The target is a DUF4325 domain-containing protein from Flavobacterium.

Target sequence: MELILSNYGNVIATDNRSGEIYDIIKKGLTKGESIIIDAKDVTISTKAARIIFGRLYKELKEQFNEKISFRNNNDLFNFSVNEGISTELEN

Starting nanobody, numbered sequentially along the chain: EVQLVESGGGLVQTGDSLRLSCAASGSTSSITVMAWFRQAPGKQRELVARVDLFGSTRYADFAKVRFTISRDTAKQTVYLQMSSLRPEDTAVYYCAVIGNFRVYWGQGTQVTVSS

The two are predicted to dock like this:
Amino acid sequence: MELILSNYGNVIATDNRSGEIYDIIKKGLTKGESIIIDAKDVTISTKAARIIFGRLYKELKEQFNEKISFRNNNDLFNFSVNEGISTELEN
Amino acid sequence: EVQLVESGGGLVQTGDSLRLSCAASGSTSSITVMAWFRQAPGKQRELVARVDLFGSTRYADFAKVRFTISRDTAKQTVYLQMSSLRPEDTAVYYCAVIGNFRVYWGQGTQVTVSS
Repeated sequence: MELILSNYGNVIATDNRSGEIYDIIKKGLTKGESIIIDAKDVTISTKAARIIFGRLYKELKEQFNEKISFRNNNDLFNFSVNEGISTELEN
Repeated sequence: EVQLVESGGGLVQTGDSLRLSCAASGSTSSITVMAWFRQAPGKQRELVARVDLFGSTRYADFAKVRFTISRDTAKQTVYLQMSSLRPEDTAVYYCAVIGNFRVYWGQGTQVTVSS
């Protein structure tokens, strides 16, 4: 399954949008699919990254990198995702 | 693949200081967050402090005054300076690093503070 993040906007920062993206990814994972995230031209807040990818990391642990892959992601996006994962570990 | 080597733990007395070190090796260029966690007997593992690649830090409430996290980016090493140690600081202290959407954990180093 390929998920094009820019279909949800070039800036992903709201709880509702983040929850929607998480639910789509979770449905794909439940069907046994691997998910390819296309992050071209997308900025994500650390809060949104926590809601989407931090939660997924906590649920999947080591399987996260087996089930989730990224394309066209830049260093700023990567920083936000790593920050989201880090923040979720605090809970 | 990141390997973590922790050091600096031991047995000390109330009021003493200790400096913990954690050196990261391997694929370290992707590391964006380095952190210390601790786990006391019978308790859940808890954050002590973290630092990101820009130098921004966060501390648990119990650590804000007495502990200082720092990193040496050239050595890919994170430090925890612990001052005014108390018996309740007794725990296994774990290094954690986050990079490439992955969390790496150290084996832990024991800190024991006697009265």

All structures and binding outcomes here are computed predictions, and none has been measured experimentally.

## Candidate 1

The edit is Asn100Tyr in the binder's CDR3, where the asparagine only grazes target Asn65 and Asn82. Predicted affinity decreases sharply, and the starting design remains the incumbent. The variant cannot be placed reliably on the target. The aromatic ring may disturb the loop, but such marginal contacts do not explain so large a loss.

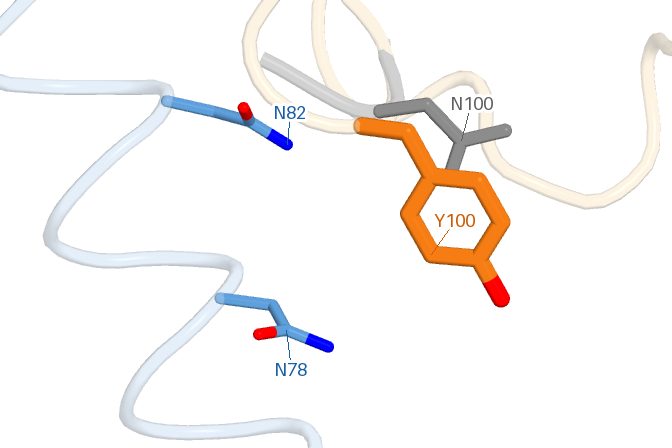
Asn100Tyr near target Asn78 and Asn82, with the old side chain in gray, the new one in orange and target residues in blue. The close-ups each come from a single predicted structure, whose polar contacts are dashed; the text follows the consensus of the predictions, so the two can differ.

## Candidate 2

Ser30Glu in CDR1 is paired with Phe101Ile in CDR3. Ser30 lightly brushes target Asn82. Phe101 lies against target Phe64, Phe70, Asn78, Val81 and Asn82, and its backbone hydrogen-bonds to Asn65 and Asn82.

The pair is predicted to bind far worse and is discarded. No dependable binding geometry emerges. Branched isoleucine may fill this largely hydrophobic patch less well than a flat ring, although the new glutamate could also contribute.

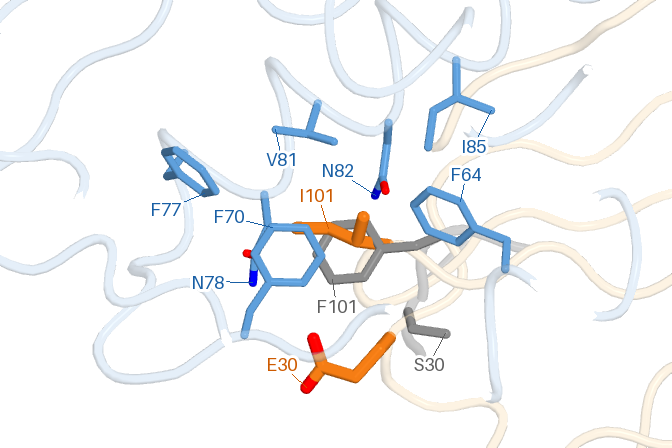
Phe101Ile and Ser30Glu, with target residues including Phe64, Phe70, Val81 and Asn82.

## Candidate 3

Phe101Ile, at the same hydrophobic patch, now accompanies Asp52Glu in CDR2. Asp52 rests against target Phe79, close to the like charge of Glu83.

Computed binding goes down steeply, leaving the incumbent in place. The binder's position is again uncertain. Suspicion falls on Ile101, which this candidate shares with the previous one, but it is never tested alone, and a longer acid at 52 could add repulsion.

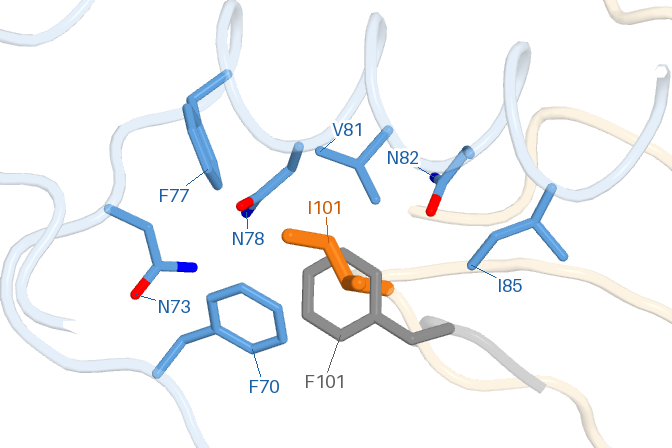
Phe101Ile among target Phe70, Phe77, Val81 and Ile85.

## Candidate 4

Val103Pro alters a CDR3 residue that contacts target Tyr57 and Leu89 and forms a backbone hydrogen bond to Tyr57. The edit is predicted to stabilize the complex, and this candidate becomes the incumbent.

Proline, which has no backbone amide hydrogen, gives up the hydrogen bond but still sits against both target residues. Elsewhere, binder Val33 loses contact with target Ser86, and binder Asp52 with target Phe79. The likely gain is a ring that preserves nonpolar packing while stiffening the end of the loop.

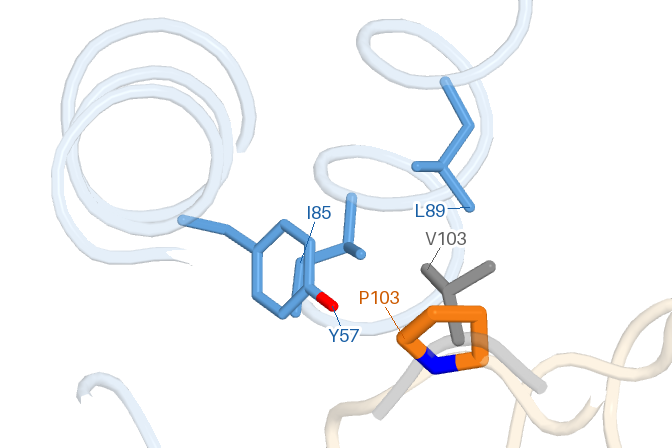
Val103Pro beside target Tyr57, Ile85 and Leu89.

## Candidate 5

Pro103Ala replaces the ring that touches target Tyr57 and Leu89 with a methyl group. This is expected to reduce affinity greatly, so Pro103 stays.

Alanine recovers the backbone hydrogen bond to Tyr57 but packs against neither residue, and the backbone of binder Phe101 loses its bond to target Asn65. Nonpolar contact, perhaps together with rigidity, appears to be worth more here than the hydrogen bond.

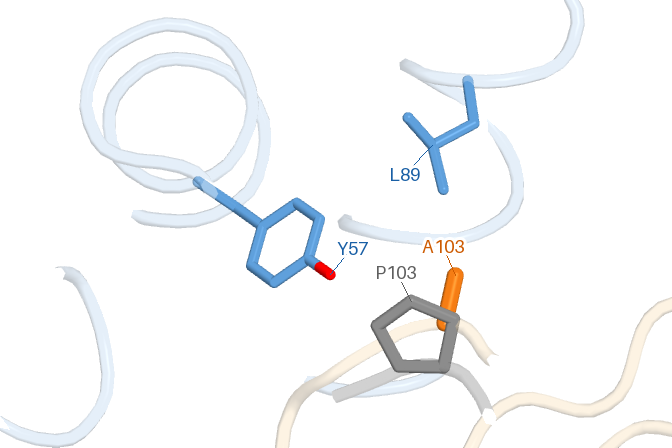
Pro103Ala with target Tyr57 and Leu89.

## Candidate 6

The edits are Thr32Tyr in CDR1 and Phe101Asp. Thr32 touches target Phe79 and Asn82 and hydrogen-bonds to the latter. In the incumbent, Phe101 contacts target Phe70, Asn78 and Val81, with backbone bonds to Asn65 and Asn82.

Together they are predicted to destabilize the complex severely, and neither is kept. The modelled arrangement is too uncertain to assign contacts. Burying a carboxylate in a hydrophobic patch is a plausible cost, though it cannot be separated from the effect of the tyrosine.

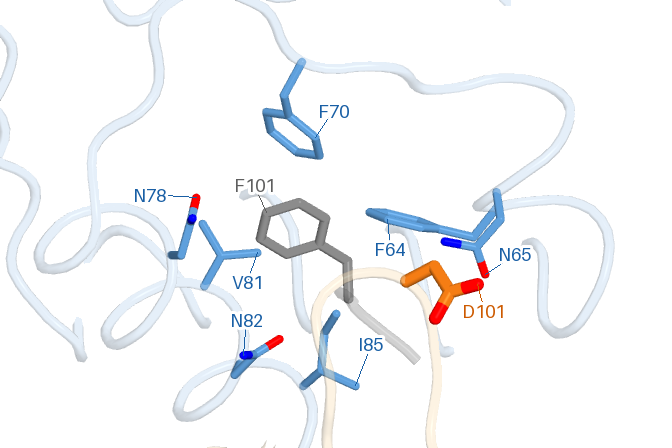
Phe101Asp, overlaid on the earlier design's pose, near target Phe64, Phe70, Val81 and Asn82.

## Candidate 7

Thr32Asp alone puts an acid in place of the threonine that meets target Phe79 and hydrogen-bonds to Asn82. Predicted affinity decreases markedly, and the incumbent is unchanged.

The variant has no well-defined placement on the target. Aspartate is similar in size to threonine and can also accept hydrogen bonds, so the known contacts do not explain the loss in this background.

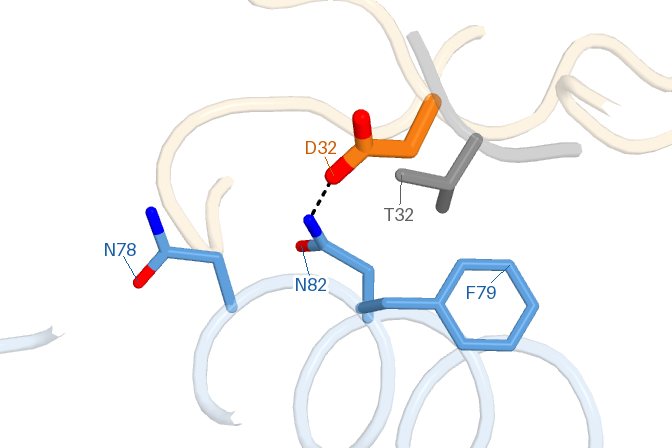
Thr32Asp next to target Asn78, Phe79 and Asn82.

## Candidate 8

Thr32Tyr is combined with Phe101Met, changing both the contact with target Phe79 and Asn82 and the contact with target Phe70, Asn78 and Val81. This candidate is predicted to bind worse and is set aside.

Tyr32 touches Phe79 and Asn82 and reaches target Glu83, which replaces Asn82 as its hydrogen-bond partner. Met101 retains the packing, adds target Phe77 and keeps the backbone bond to Asn82, but not to Asn65. Binder Phe37 and Ile98 gain contact with target Leu89, and binder Pro103 with target Ile85, so added contacts do not guarantee a better prediction.

Candidate 6 differs only in having Asp101 and loses more, suggesting that this patch prefers a flexible nonpolar chain to an acid.

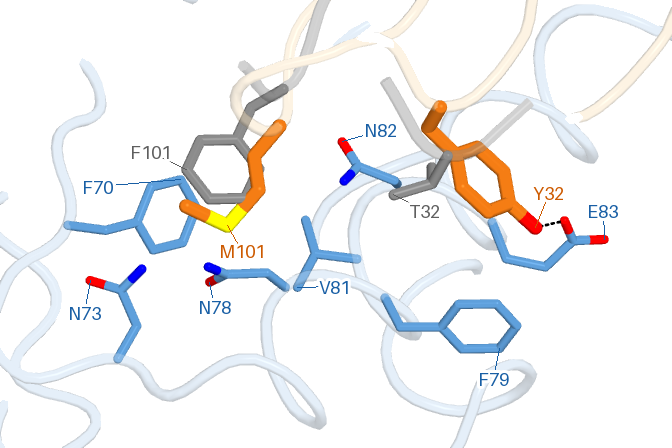
Phe101Met and Thr32Tyr, with target residues including Phe70, Phe79, Val81, Asn82 and Glu83.

## Candidate 9

Asp52Asn neutralizes the binder acid near target Glu83, while Pro103Thr replaces the ring against target Tyr57 and Leu89. Computed binding goes down by a wide margin, and both edits are dropped.

Asn52 hydrogen-bonds to Glu83 and touches target Phe79. Thr103 contacts Leu89 and hydrogen-bonds to Tyr57 through both backbone and side chain, but no longer packs against that ring. Binder Asn100 also loses a backbone bond to target Asn65. Losing proline may outweigh the new polar contacts, consistent with Pro103Ala, although neither edit is isolated.

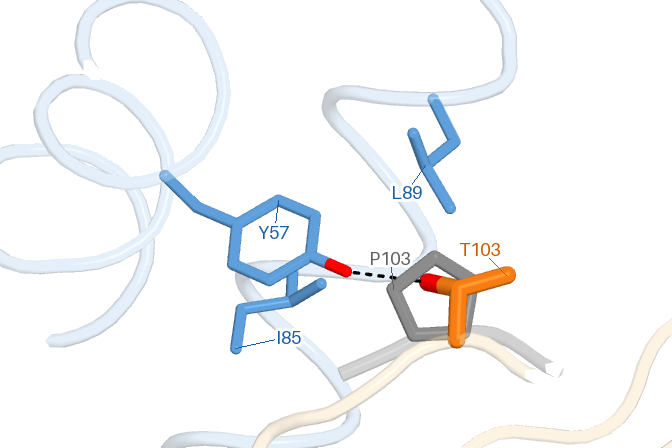
Pro103Thr facing target Tyr57, Ile85 and Leu89.

## Candidate 10

Arg50His and Phe54Leu both lie in CDR2. Arg50 forms salt bridges with target Glu83 and Glu90 and a hydrogen bond with Ser86, while Phe54 lies against target Phe79.

A large decrease in predicted affinity follows, and the incumbent stands. No reliable complex is obtained. Histidine, short and mostly uncharged, probably cannot bridge the glutamates, and leucine removes an aromatic partner for Phe79. Either could be responsible.

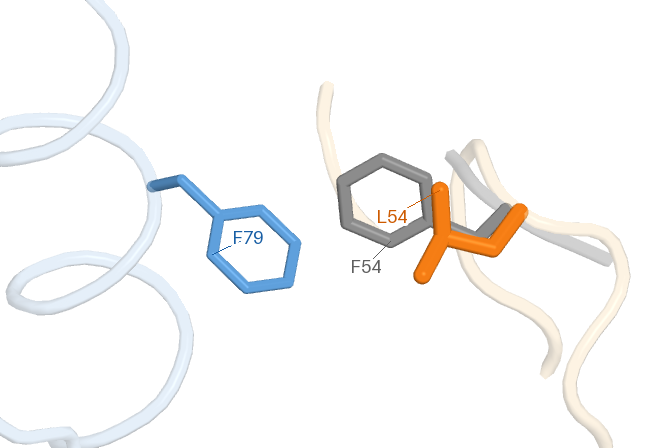
Phe54Leu, superposed on the earlier design's pose, beside target Phe79.

## Candidate 11

Arg50Leu changes the residue that links target Glu83, Ser86 and Glu90, and Phe101Leu changes the one against target Phe70, Asn78 and Val81. The combination is expected to reduce affinity substantially and is not carried forward.

Where this variant sits is unresolved. Leucine at 50 offers the glutamates neither charge nor hydrogen bonds, and at 101 it supplies less surface than phenylalanine, so both edits may contribute.

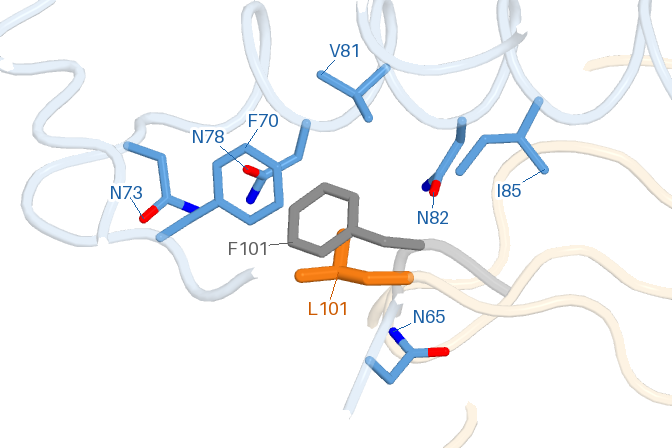
Phe101Leu, placed on the earlier design's pose, among target Phe70, Asn78, Val81 and Ile85.

## Candidate 12

Ile98Arg and Arg102Lys are both in CDR3. Ile98 touches target Asn82 and Ser86, and Arg102 touches target Asn65. The edits are predicted to destabilize the complex strongly, so the incumbent is retained.

The prediction yields no trustworthy contacts. A long, charged arginine may fit poorly where isoleucine lies against the target helix. The lysine edit is more conservative, but its share is unknown.

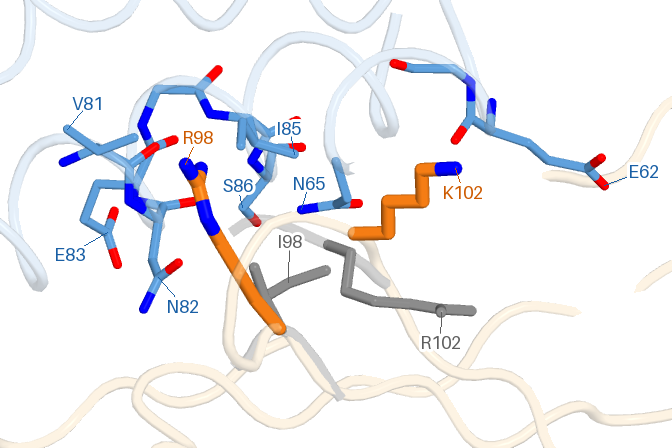
Ile98Arg and Arg102Lys, overlaid on the earlier design's pose, with target residues including Asn65, Asn82, Ile85 and Ser86.

## Candidate 13

Thr32Asp is paired with Arg50Lys. Thr32 contacts target Phe79 and Asn82, and Arg50 engages target Glu83, Ser86 and Glu90. Computed binding goes up greatly, making this the new incumbent, with Asp32, Lys50 and Pro103.

Asp32 keeps the threonine's packing and its hydrogen bond to Asn82. Lys50 preserves the salt bridges and the Ser86 bond and adds a hydrogen bond to target Thr87. Binder Val33, Phe37 and Asp52 gain contact with target Ser86, Leu89 and Phe79, respectively, while the backbone bonds from binder Asn100 and Phe101 to target Asn65 disappear.

Candidate 7 differs only at position 50, so lysine makes the difference when Asp32 is present. Its compact charged tip may let the binder settle more closely against the helix. Whether Asp32 itself helps is unknown, because Arg50Lys is not tested alone.

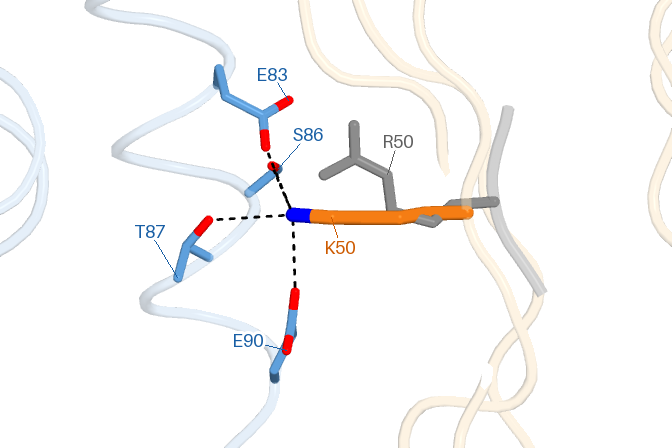
Arg50Lys with target Glu83, Ser86, Thr87 and Glu90.

## Candidate 14

Asp32Glu lengthens the acid that touches target Phe79 and hydrogen-bonds to Asn82, and Phe54Leu replaces a ring that also meets Phe79. The result is predicted to bind much worse, and neither edit is adopted.

Both new residues keep their packing partners, but Glu32 lacks the hydrogen bond to Asn82. That loss, a poorer fit of leucine against Phe79, or both could account for the decline.

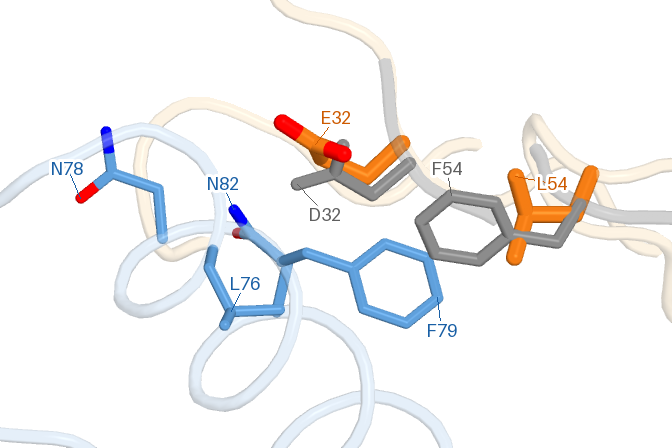
Asp32Glu and Phe54Leu around target Leu76, Asn78, Phe79 and Asn82.

## Candidate 15

The edits are Ser30Arg and, in CDR2, Arg58His. Ser30 makes only glancing contact with target Asn82, whereas Arg58 lies against target Glu90 and forms a salt bridge with it. Predicted affinity decreases considerably, and the incumbent holds.

Arg30 just reaches target Asp75, His58 only skims Glu90, and binder Phe101 loses contact with target Phe64. The missing salt bridge is the likeliest cause, although the edits are not separated.

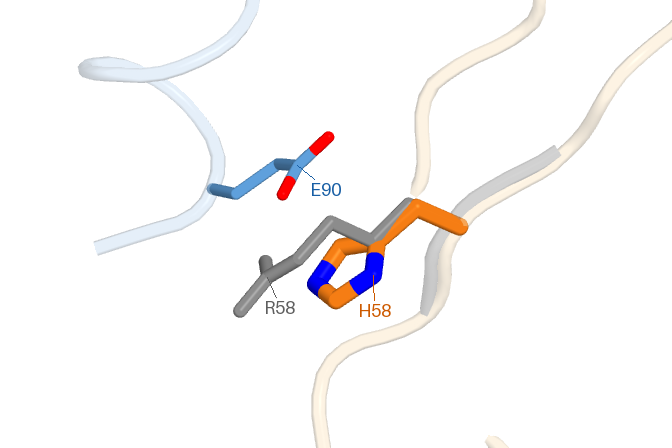
Arg58His near target Glu90, with the old binder superposed on the new pose.

## Candidate 16

Lys50Gln substitutes a neutral amide for the amine that pairs with target Glu83 and Glu90 and hydrogen-bonds to Ser86 and Thr87. Computed binding goes down drastically, so Lys50 is kept.

The variant finds no convincing position on the target. Glutamine can donate hydrogen bonds but cannot form salt bridges, which suggests that this site needs positive charge. The histidine and leucine variants agree with that reading.

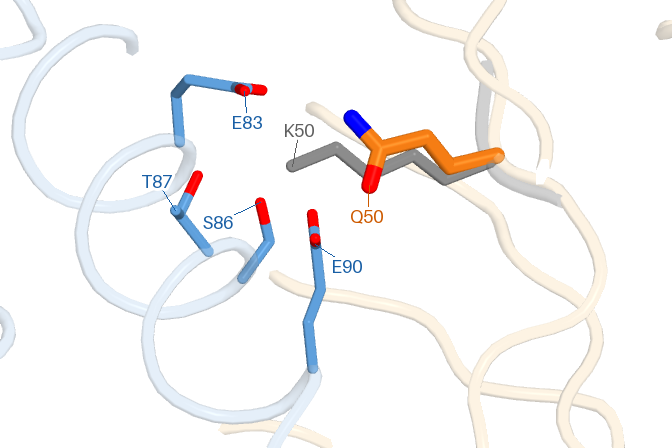
Lys50Gln, laid over the earlier design's pose, with target Glu83, Ser86, Thr87 and Glu90.

## Candidate 17

Phe54Asp exchanges the ring against target Phe79 for a small acid. It is expected to reduce affinity sharply and is not retained.

Asp54 makes no persistent contact with the target, and neighboring binder Leu53 also loses Phe79. The phenylalanine probably holds this hydrophobic part of CDR2 against the target ring.

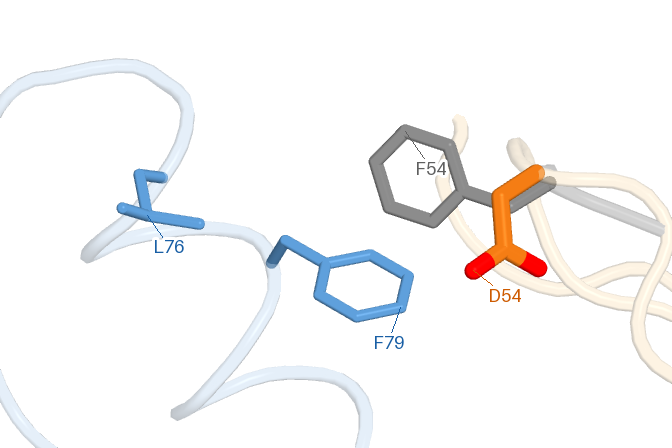
Phe54Asp near target Leu76 and Phe79.

## Final design

The best design is candidate 13, which carries Thr32Asp, Arg50Lys and Val103Pro. It is predicted to bind far better than the starting nanobody, and its interface is modelled with confidence.

Final sequence: EVQLVESGGGLVQTGDSLRLSCAASGSTSSIDVMAWFRQAPGKQRELVAKVDLFGSTRYADFAKVRFTISRDTAKQTVYLQMSSLRPEDTAVYYCAVIGNFRPYWGQGTQVTVSS

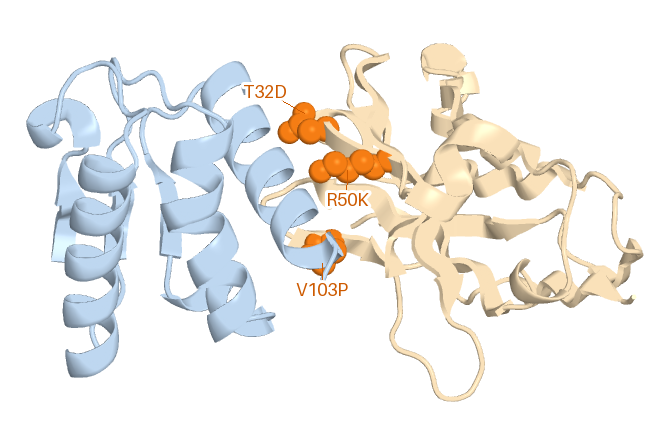
The whole final complex, with the target in pale blue, the binder in pale orange and side chains that differ from the start as orange spheres.

## What the predictions favor

The predictions favor a binder that covers the target's C-terminal helix with both charged and nonpolar groups. Target Glu83 and Glu90 call for positive charge at binder position 50, where lysine outperforms arginine alongside Asp32 and also reaches Ser86 and Thr87. Arg58 supports this with its own salt bridge to Glu90.

The favored nonpolar anchors are binder Phe54 and Leu53 against target Phe79, binder Phe101 against target Phe64, Phe70 and Val81, and binder Pro103 against target Tyr57 and Leu89. Binder Ile98 and the framework residue Phe37 add packing along the helix. Position 32 appears to suit a short side chain that hydrogen-bonds to target Asn82, with aspartate favored only in combination with Lys50.

The predictions argue against neutral residues at 50, an acid at 54 or 101, tyrosine at 100, and trading the packing at 103 for hydrogen bonds. Other replacements of Phe54, Phe101, Ile98 and Arg58 also fare poorly, but only in paired edits, so the evidence against each is less direct.